# Side-chain replacements in a minibinder for an Alicyclobacillus SDR

The target was a short-chain dehydrogenase/reductase (SDR) from Alicyclobacillus sp. TC: MKSMALEGARHGITSNAIVVGIIATESFRITPPATVERMVLRTAMREPGRPEDVAAAVCYLASPEARYVTGVELAVAGGIDLFTF

The starting design was a 94-residue minibinder: SRHLYRRAVVYVFRRRRPPTPEARRLLRSYRRELRREARRQRADGVIPAADARELLEAFLDAMERRGLTRGDGEPVVVFFRGLLAEVEAELAAQ

Predicted complex (target, then binder):
């Protein structure tokens, strides 16, 4: 990702990545409640995100308002694994 | 889910309008590189197709509401690592 951002910047390209956390999709909705509880406990927010949460980040990074944003990884993950150690 | 967290990386590329020939060439090469990386993913690193579809639909809906899929906006390439599906919102006027 960073090498694409360096090269692309000379040509007016921004290049960014979104690291997606636990999102309430079809697989999540059919997951047993006990398993869901264990999954969201990995998040600081103690809940799953929604597809719309990821979509908002995509739209921002794709918009002219993000013209100075390049080479980053943005976690949309409710603080997943902040306590990993 | 561990699958969604570990394998779902969305790449977003934005370019200025009008794009130079160099910018077009670079975006094509980035897409090829990302496709090669996706093909090297192990099967256990691939998100379920239904989940990917649901995310892509949300992306498209949000981009449309914001005018990012119209010809007067910027092209966006969205790519899921571990899945060969991609969405390109062509925003250039033709």
């Amino acid at each position: 990702m960073k090498s694409m951002a360096l090269e692309g910047a000379r040509h007016g390209i921004t290049s960014n990545a979104i690291v997606v956390g636990i999102i309430a999709t079809e697989s999540f909705r059919i997951t047993p409640p006990a398993t869901v509880e264990r999954m969201v406990l990995r998040t600081a927010m103690r809940e799953p995100g929604r597809p719309e949460d990821v979509a908002a980040a995509v739209c921002y990074l794709a918009s002219p308002e993000a013209r100075y944003v390049t080479g980053v990884e943005l976690a949309v993950a409710g603080g997943i694994d902040l306590f990993t150690f | 889910s561990r699958h969604l967290y570990r394998r779902a990386v969305v790449y977003v590329f934005r370019r200025r309008r009008p794009p130079t020939p160099e910018a077009r060439r670079l975006l094509r090469s980035y897409r090829r590189e990302l496709r090669r990386e996706a093909r090297r993913q192990r099967a256990d690193g691939v998100i379920p197709a239904a989940d990917a579809r649901e995310l892509l639909e949300a992306f498209l809906d949000a981009m449309e509401r914001r005018g990012l899929t119209r010809g007067d906006g910027e092209p966006v390439v969205v790519f899921f690592r571990g899945l060969l599906a991609e969405v390109e919102a062509e925003l250039a006027a033709q």

The binder's first strand paired with the target's strand running from Thr14 to Val20. Its first helix lay against target Met4, His11 and Ile13, and its second against target Thr25 to Arg29 and Pro51 to Cys59.

All structures and binding outcomes here were predicted in silico, not measured. Each trial was compared with the parent, the best design up to that point, and its replacements were dropped unless stated otherwise.

## 1. Y5H and A8Q

Binder loop residue Tyr5 rested on target Gly21 and Ile80, and Ala8 shared a backbone hydrogen bond with target Val20. The replacements reduced predicted binding. Gln8 preserved that bond, but His5 found no stable partner, suggesting a cost in lost nonpolar contact.

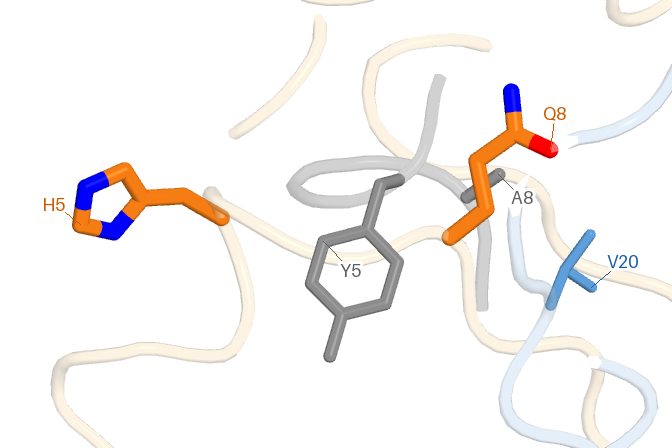
Y5H and A8Q near target Val20, with the old binder superposed on the new pose (old side chains gray, new orange, target residues blue). Only one of the repeated predictions is pictured each time, with dashes for its possible hydrogen bonds; a bond that most other predictions lack is treated as absent in the text.

## 2. F13R, L55F and A58N

Binder strand residue Phe13 touched target Met4 and Ser15; in the second helix, Leu55 met target Thr25 and Pro51, and Ala58 also met Pro51. The variant showed weaker predicted binding. The pose shifted, placing Arg13 against target Thr14 and Ala62 and breaking backbone bonds to target Ile18 and Val20. Disturbed strand pairing probably outweighed the contacts Phe55 gained with target Ile23 and Val54.

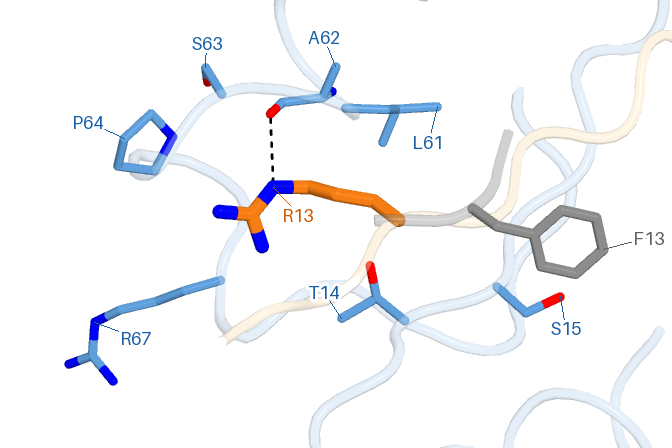
F13R beside target Thr14, Ser15 and Ala62.

## 3. R2F and R14W

Binder Arg2 had no lasting target contact. Arg14, on the strand, lay across target Ala62, Ser63 and Pro64, hydrogen-bonding to the backbone of the first two. With these replacements, the modelled binder held the target far more firmly, and it became the parent.

Trp14 gave up those two bonds but kept its strand bond to target Thr14 and extended its packing to target Arg67. A broad ring may suit this patch better than a positive charge beside another arginine. Phe2 remained uninvolved, making Trp14 the likelier cause, although it was not tested alone. Binder Phe80 also came to rest on target Val58.

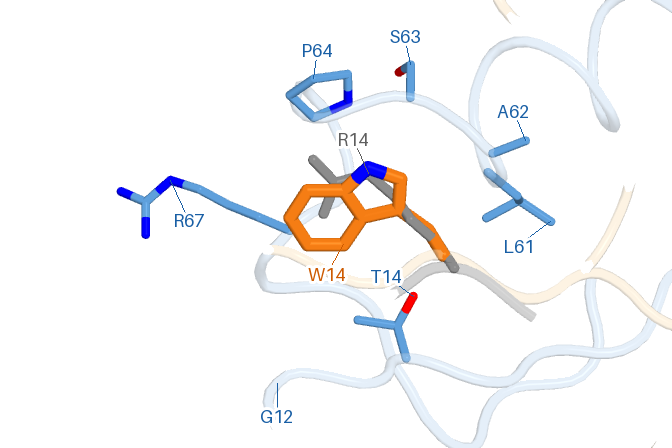
R14W beside target Ala62, Ser63, Pro64 and Arg67.

## 4. L55Q, A62R and F80H

In the binder's helices, Leu55 lay on target Thr25 and Pro51, Ala62 grazed target Ala55 and Cys59, and Phe80 met target Val58. The predicted grip loosened greatly. The pose moved and none of the new residues kept a stable contact, probably because polar groups suited this largely nonpolar face poorly.

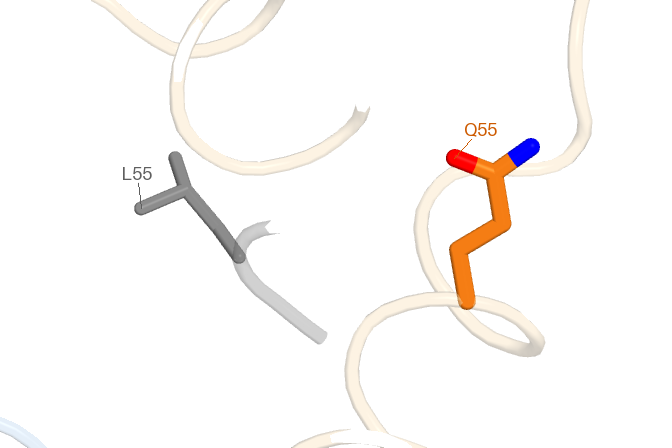
L55Q, with the old binder superposed on the new pose and no target residue near enough to draw.

## 5. Y5W, A50G and A62S

Binder Tyr5 now only brushed target Val19 and Arg42, Ala50 touched target Glu26, and Ala62 skimmed target Ala55 and Cys59. Computed binding was on par with the parent's. Trp5 made no lasting contact, while Gly50 and Ser62 stayed marginally near the old partners. These peripheral contacts apparently contributed little.

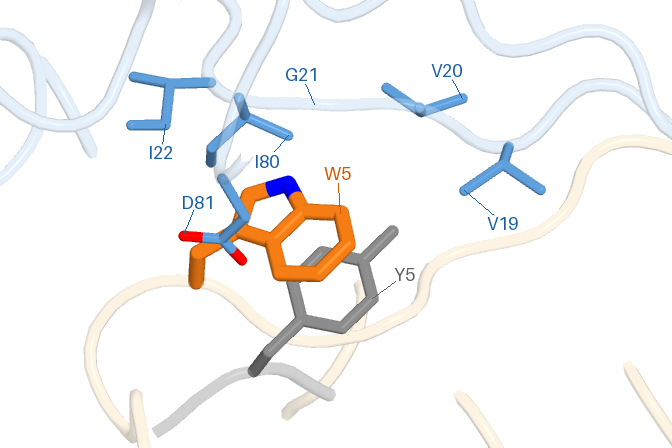
Y5W near target Val19, Gly21 and Ile80, with the old binder superposed on the new pose.

## 6. D51Y, A62Y and F80Y

Binder Asp51, in the second helix, hydrogen-bonded to target Thr25 and Ser27 and to the backbone of Glu26 and Ser27. Binder Ala62 lay near target Cys59, and Phe80 on target Val58. The predicted result was a large impairment. All three tyrosines found packing partners, but Tyr51, against target Ile23 and Thr25, made no hydrogen bonds. The added bulk probably could not replace a carboxylate suited to the exposed backbone amides at the start of a target helix.

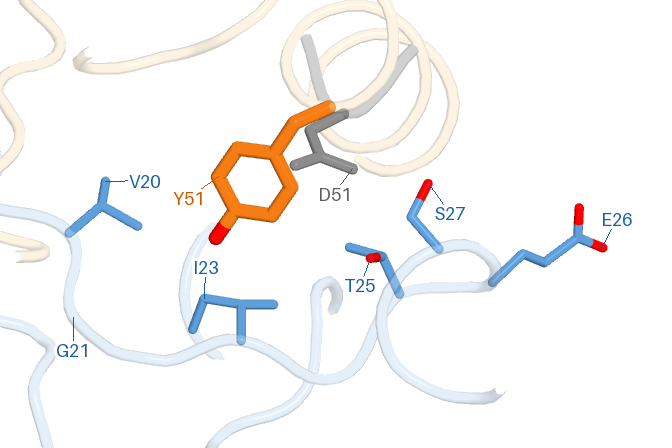
D51Y beside target Ile23, Thr25, Glu26 and Ser27.

## 7. A8I, V9F and W14Y

Binder Ala8 paired with target Val20, Val9 touched target Ala17, and Trp14 covered target Ala62 to Pro64 and Arg67. The replacements did essentially nothing to predicted binding. Ile8 bonded instead to the backbone of target Ile18, Phe9 made only glancing contact, and Tyr14 moved onto target Ile13. Another aromatic residue thus seemed tolerable at position 14, even with a different partner.

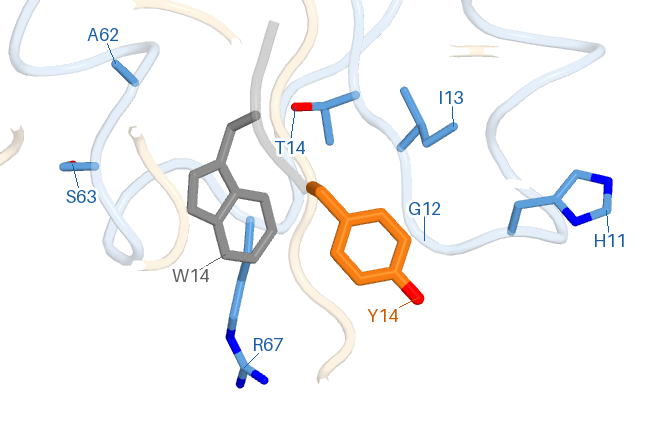
W14Y near target Ile13, Thr14 and Ala62.

## 8. W14R and Y30W

Binder Trp14 covered the patch around target Pro64, while Tyr30, in the first helix, hydrogen-bonded to the backbone of target Met4 and Gly8. The variant showed greatly reduced binding in the model. Arg14 did not reach target Arg67, and Trp30 lay against target Met4, Glu7 and Gly8 without hydrogen bonds. Losing either the ring at position 14 or the hydroxyl at position 30 could have been responsible.

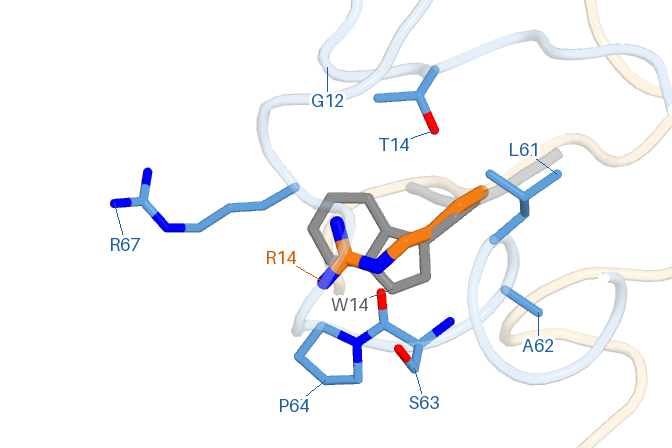
W14R beside target Ala62, Ser63, Pro64 and Arg67.

## 9. A8S and E54D

Binder Ala8 paired with target Val20. Glu54, in the second helix, touched target Thr25, bonded to the backbone of Glu26 and formed a salt bridge with Arg29. With these replacements, the binder was predicted to hold the target just as firmly. Both backbone interactions survived, but the shorter Asp54 lost the salt bridge, which therefore appeared dispensable.

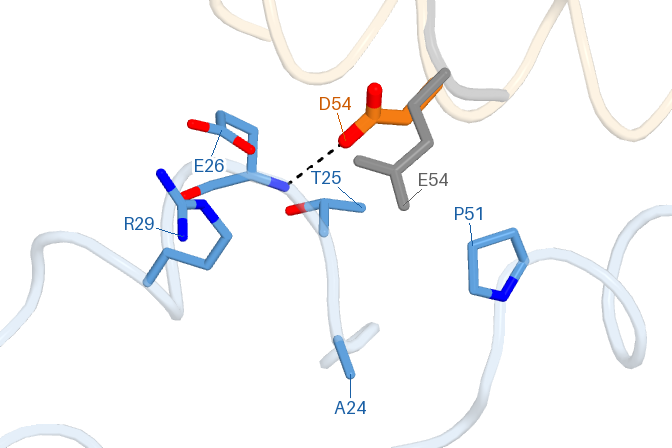
E54D near target Thr25, Glu26 and Arg29.

## 10. L4R, R7L and R15L

In the binder's opening loop, Leu4 grazed target Arg42 and Arg7 formed a salt bridge with target Glu73; on the strand, Arg15 brushed target Gly12 and Ile13. The predicted grip tightened, and this variant became the parent.

Arg4 had no stable partner, but Leu7 settled on target Val19 and Ile80, and Leu15 on target Ile13. Covering nonpolar surface at both ends of the strand was plausibly worth more than the salt bridge, although neither leucine was tested alone.

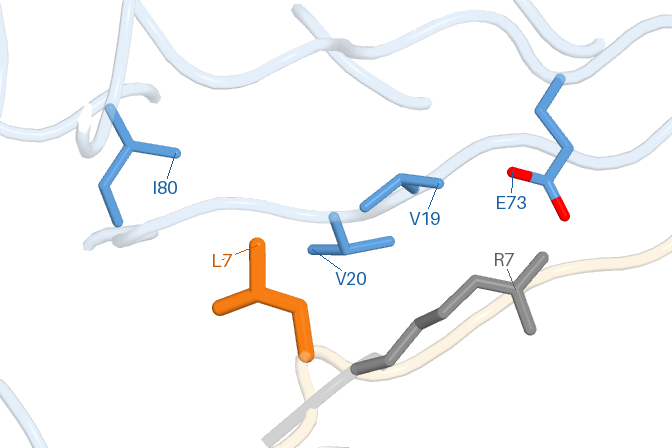
R7L near target Val19, Glu73 and Ile80.

## 11. L7R and W14R

Binder Leu7 lay on target Val19 and Ile80, and Trp14 on target Thr14, Ala62 to Pro64 and Arg67. Computed binding was far weaker than the parent's. Arg7 formed a salt bridge with target Asp81, and Arg14 regained its bonds to the backbone of target Ala62 and Ser63. These polar gains apparently failed to repay the lost packing.

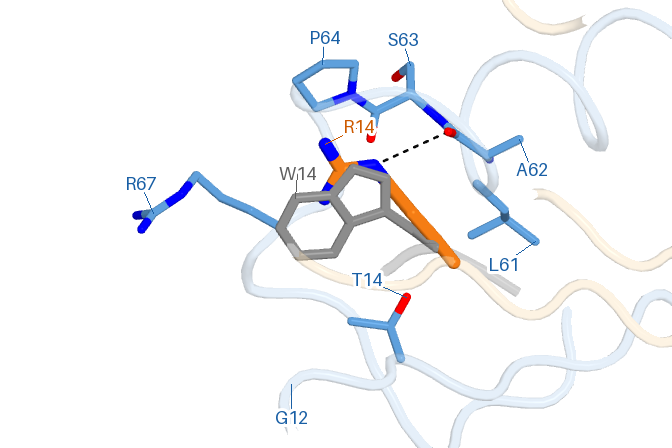
W14R beside target Thr14, Ala62, Ser63 and Arg67.

## 12. F13A, E22H and M63S

Binder Phe13 touched target Ser15, Glu22 met target His11, and Met63 skimmed target Val58, Cys59 and Ala62. The prediction was an impairment. His22 kept its partner, but the pose shifted: Ala13 paired with target Gly12, and binder Leu7 left its nonpolar patch. Phe13 may have helped hold the strand in register.

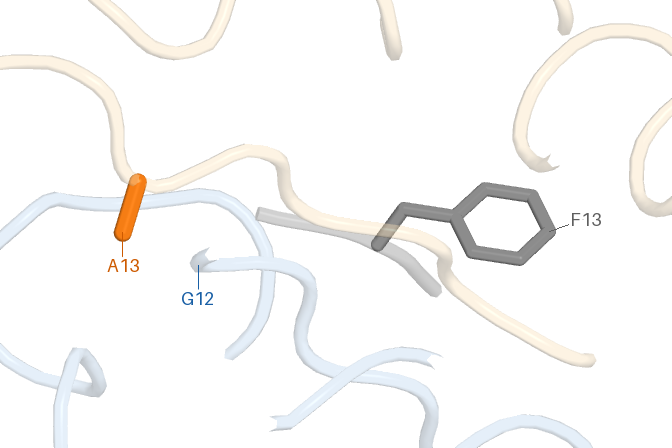
F13A near target Gly12, with the old binder superposed on the new pose.

## 13. V9D, Y30D and E33P

Binder Val9 touched target Ala17. Tyr30 hydrogen-bonded to target Met4, Glu7 and Gly8 and lay on Ile13, while Glu33 met target Met4. The replacements lowered predicted binding. Asp9 sat near the like charge of target Glu73, Asp30 retained only packing on Met4, and Pro33 lost contact. Repulsion, missing hydrogen bonds and proline's strain on the helix could each have contributed.

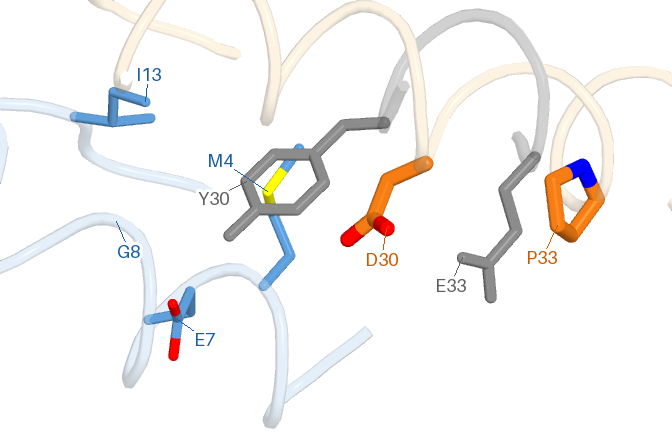
Y30D and E33P near target Met4, Glu7, Gly8 and Ile13.

## 14. V12Q, R16Y and A58W

Binder Val12 paired with target Asn16 and nestled among target Ile18, Val58, Leu61 and Ala62. Binder Arg16 bonded to target Gly12, and Ala58 touched target Pro51. The variant showed reduced predicted binding. Trp58 reached target Glu52, but the pose moved, Gln12 left the pocket and Tyr16 lost contact. A polar amide was probably a poor fit for that hydrophobic pocket.

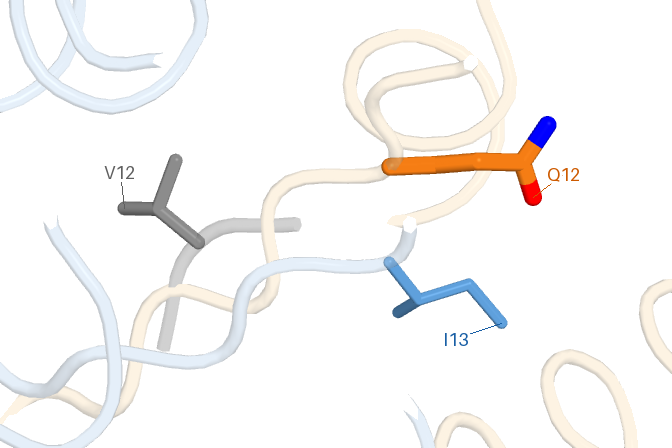
V12Q near target Ile13, with the old binder superposed on the new pose.

## 15. F13N, W14D and R66E

Binder Phe13 touched target Ser15, Trp14 covered the patch around target Pro64, and Arg66 met target Cys59. With these replacements, the modelled binder held the target less firmly. Glu66 kept its contact, but in a shifted pose Asn13 paired with target Gly12 and Asp14 merely grazed it. Removing two adjacent rings probably let the strand slip.

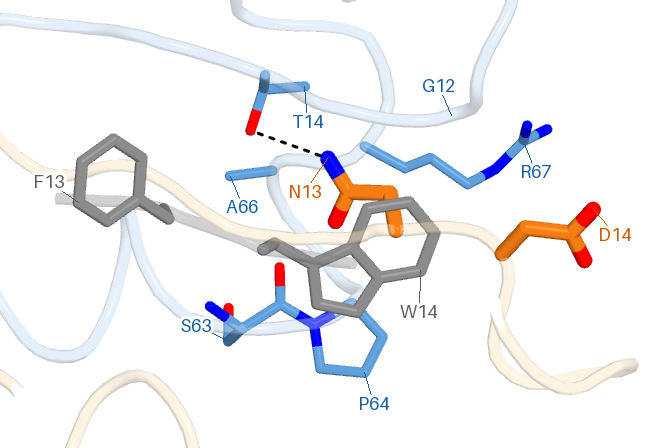
W14D and F13N near target Gly12, Pro64 and Arg67, with the old binder superposed on the new pose.

## 16. E54K, F59P and F80G

Binder Glu54 engaged target Thr25, Glu26 and Arg29, Phe59 lay on target Val54, Ala55 and Val58, and Phe80 also met Val58. The predicted grip loosened sharply. Lys54 formed a salt bridge with target Glu26, but Pro59 lost target Val54 and Gly80 touched nothing. Proline and glycine probably both thinned the hydrophobic contact and destabilized their helices.

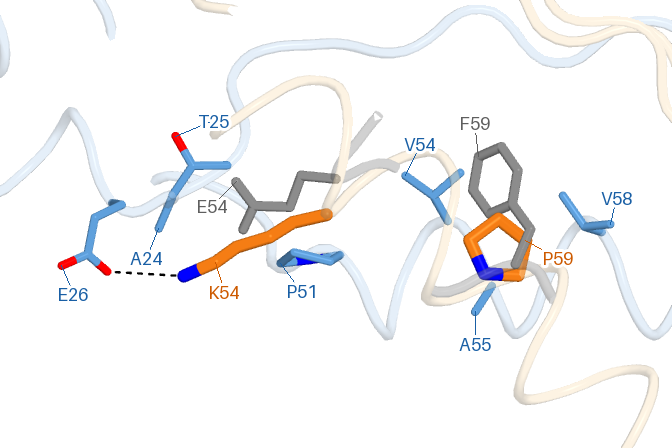
E54K and F59P near target Glu26, Val54, Ala55 and Val58.

## The resulting design and the target's preferences

The best design came from trial 10 and carried R2F, L4R, R7L, R14W and R15L. Its modelled interface was confident, and its predicted binding far exceeded that of the starting design.

Its sequence was: SFHRYRLAVVYVFWLRRPPTPEARRLLRSYRRELRREARRQRADGVIPAADARELLEAFLDAMERRGLTRGDGEPVVVFFRGLLAEVEAELAAQ

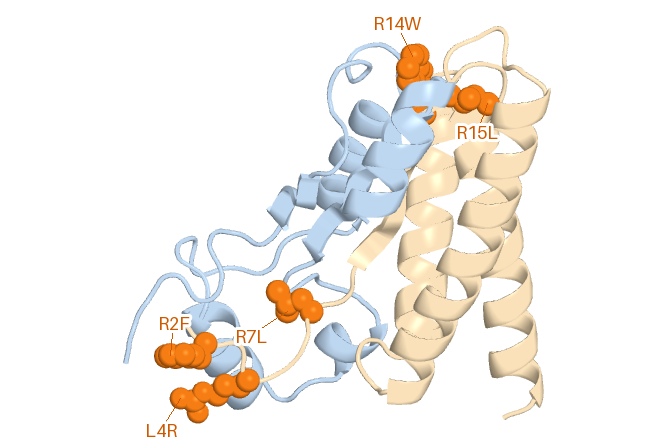
The final complex, with the target pale blue, the binder pale orange and the side chains changed from the start as orange spheres.

Because replacements were always combined, preferences at single positions remained inferences. The predictions favored a binder strand paired with the target from Gly12 to Val20 and lined with nonpolar side chains: leucine at position 7 for target Val19 and Ile80, valine at 12 for the pocket by target Leu61, phenylalanine at 13, an aromatic ring at 14, and leucine at 15 for target Ile13. Tryptophan at 14 covered the patch around target Pro64, although tyrosine was tolerated.

In the binder's helices, they favored hydrophobic Leu55, Phe59 and Phe80 against the target face from Pro51 to Val58, with Tyr30 and Asp51 supplying hydrogen bonds to the target backbone. Serine was accommodated at binder positions 8 and 62, as was aspartate at 54. The predictions disfavored charged residues at 14, polar residues at 12, removal of Phe13, proline or glycine at the helical packing positions, and trading nonpolar contact for salt bridges.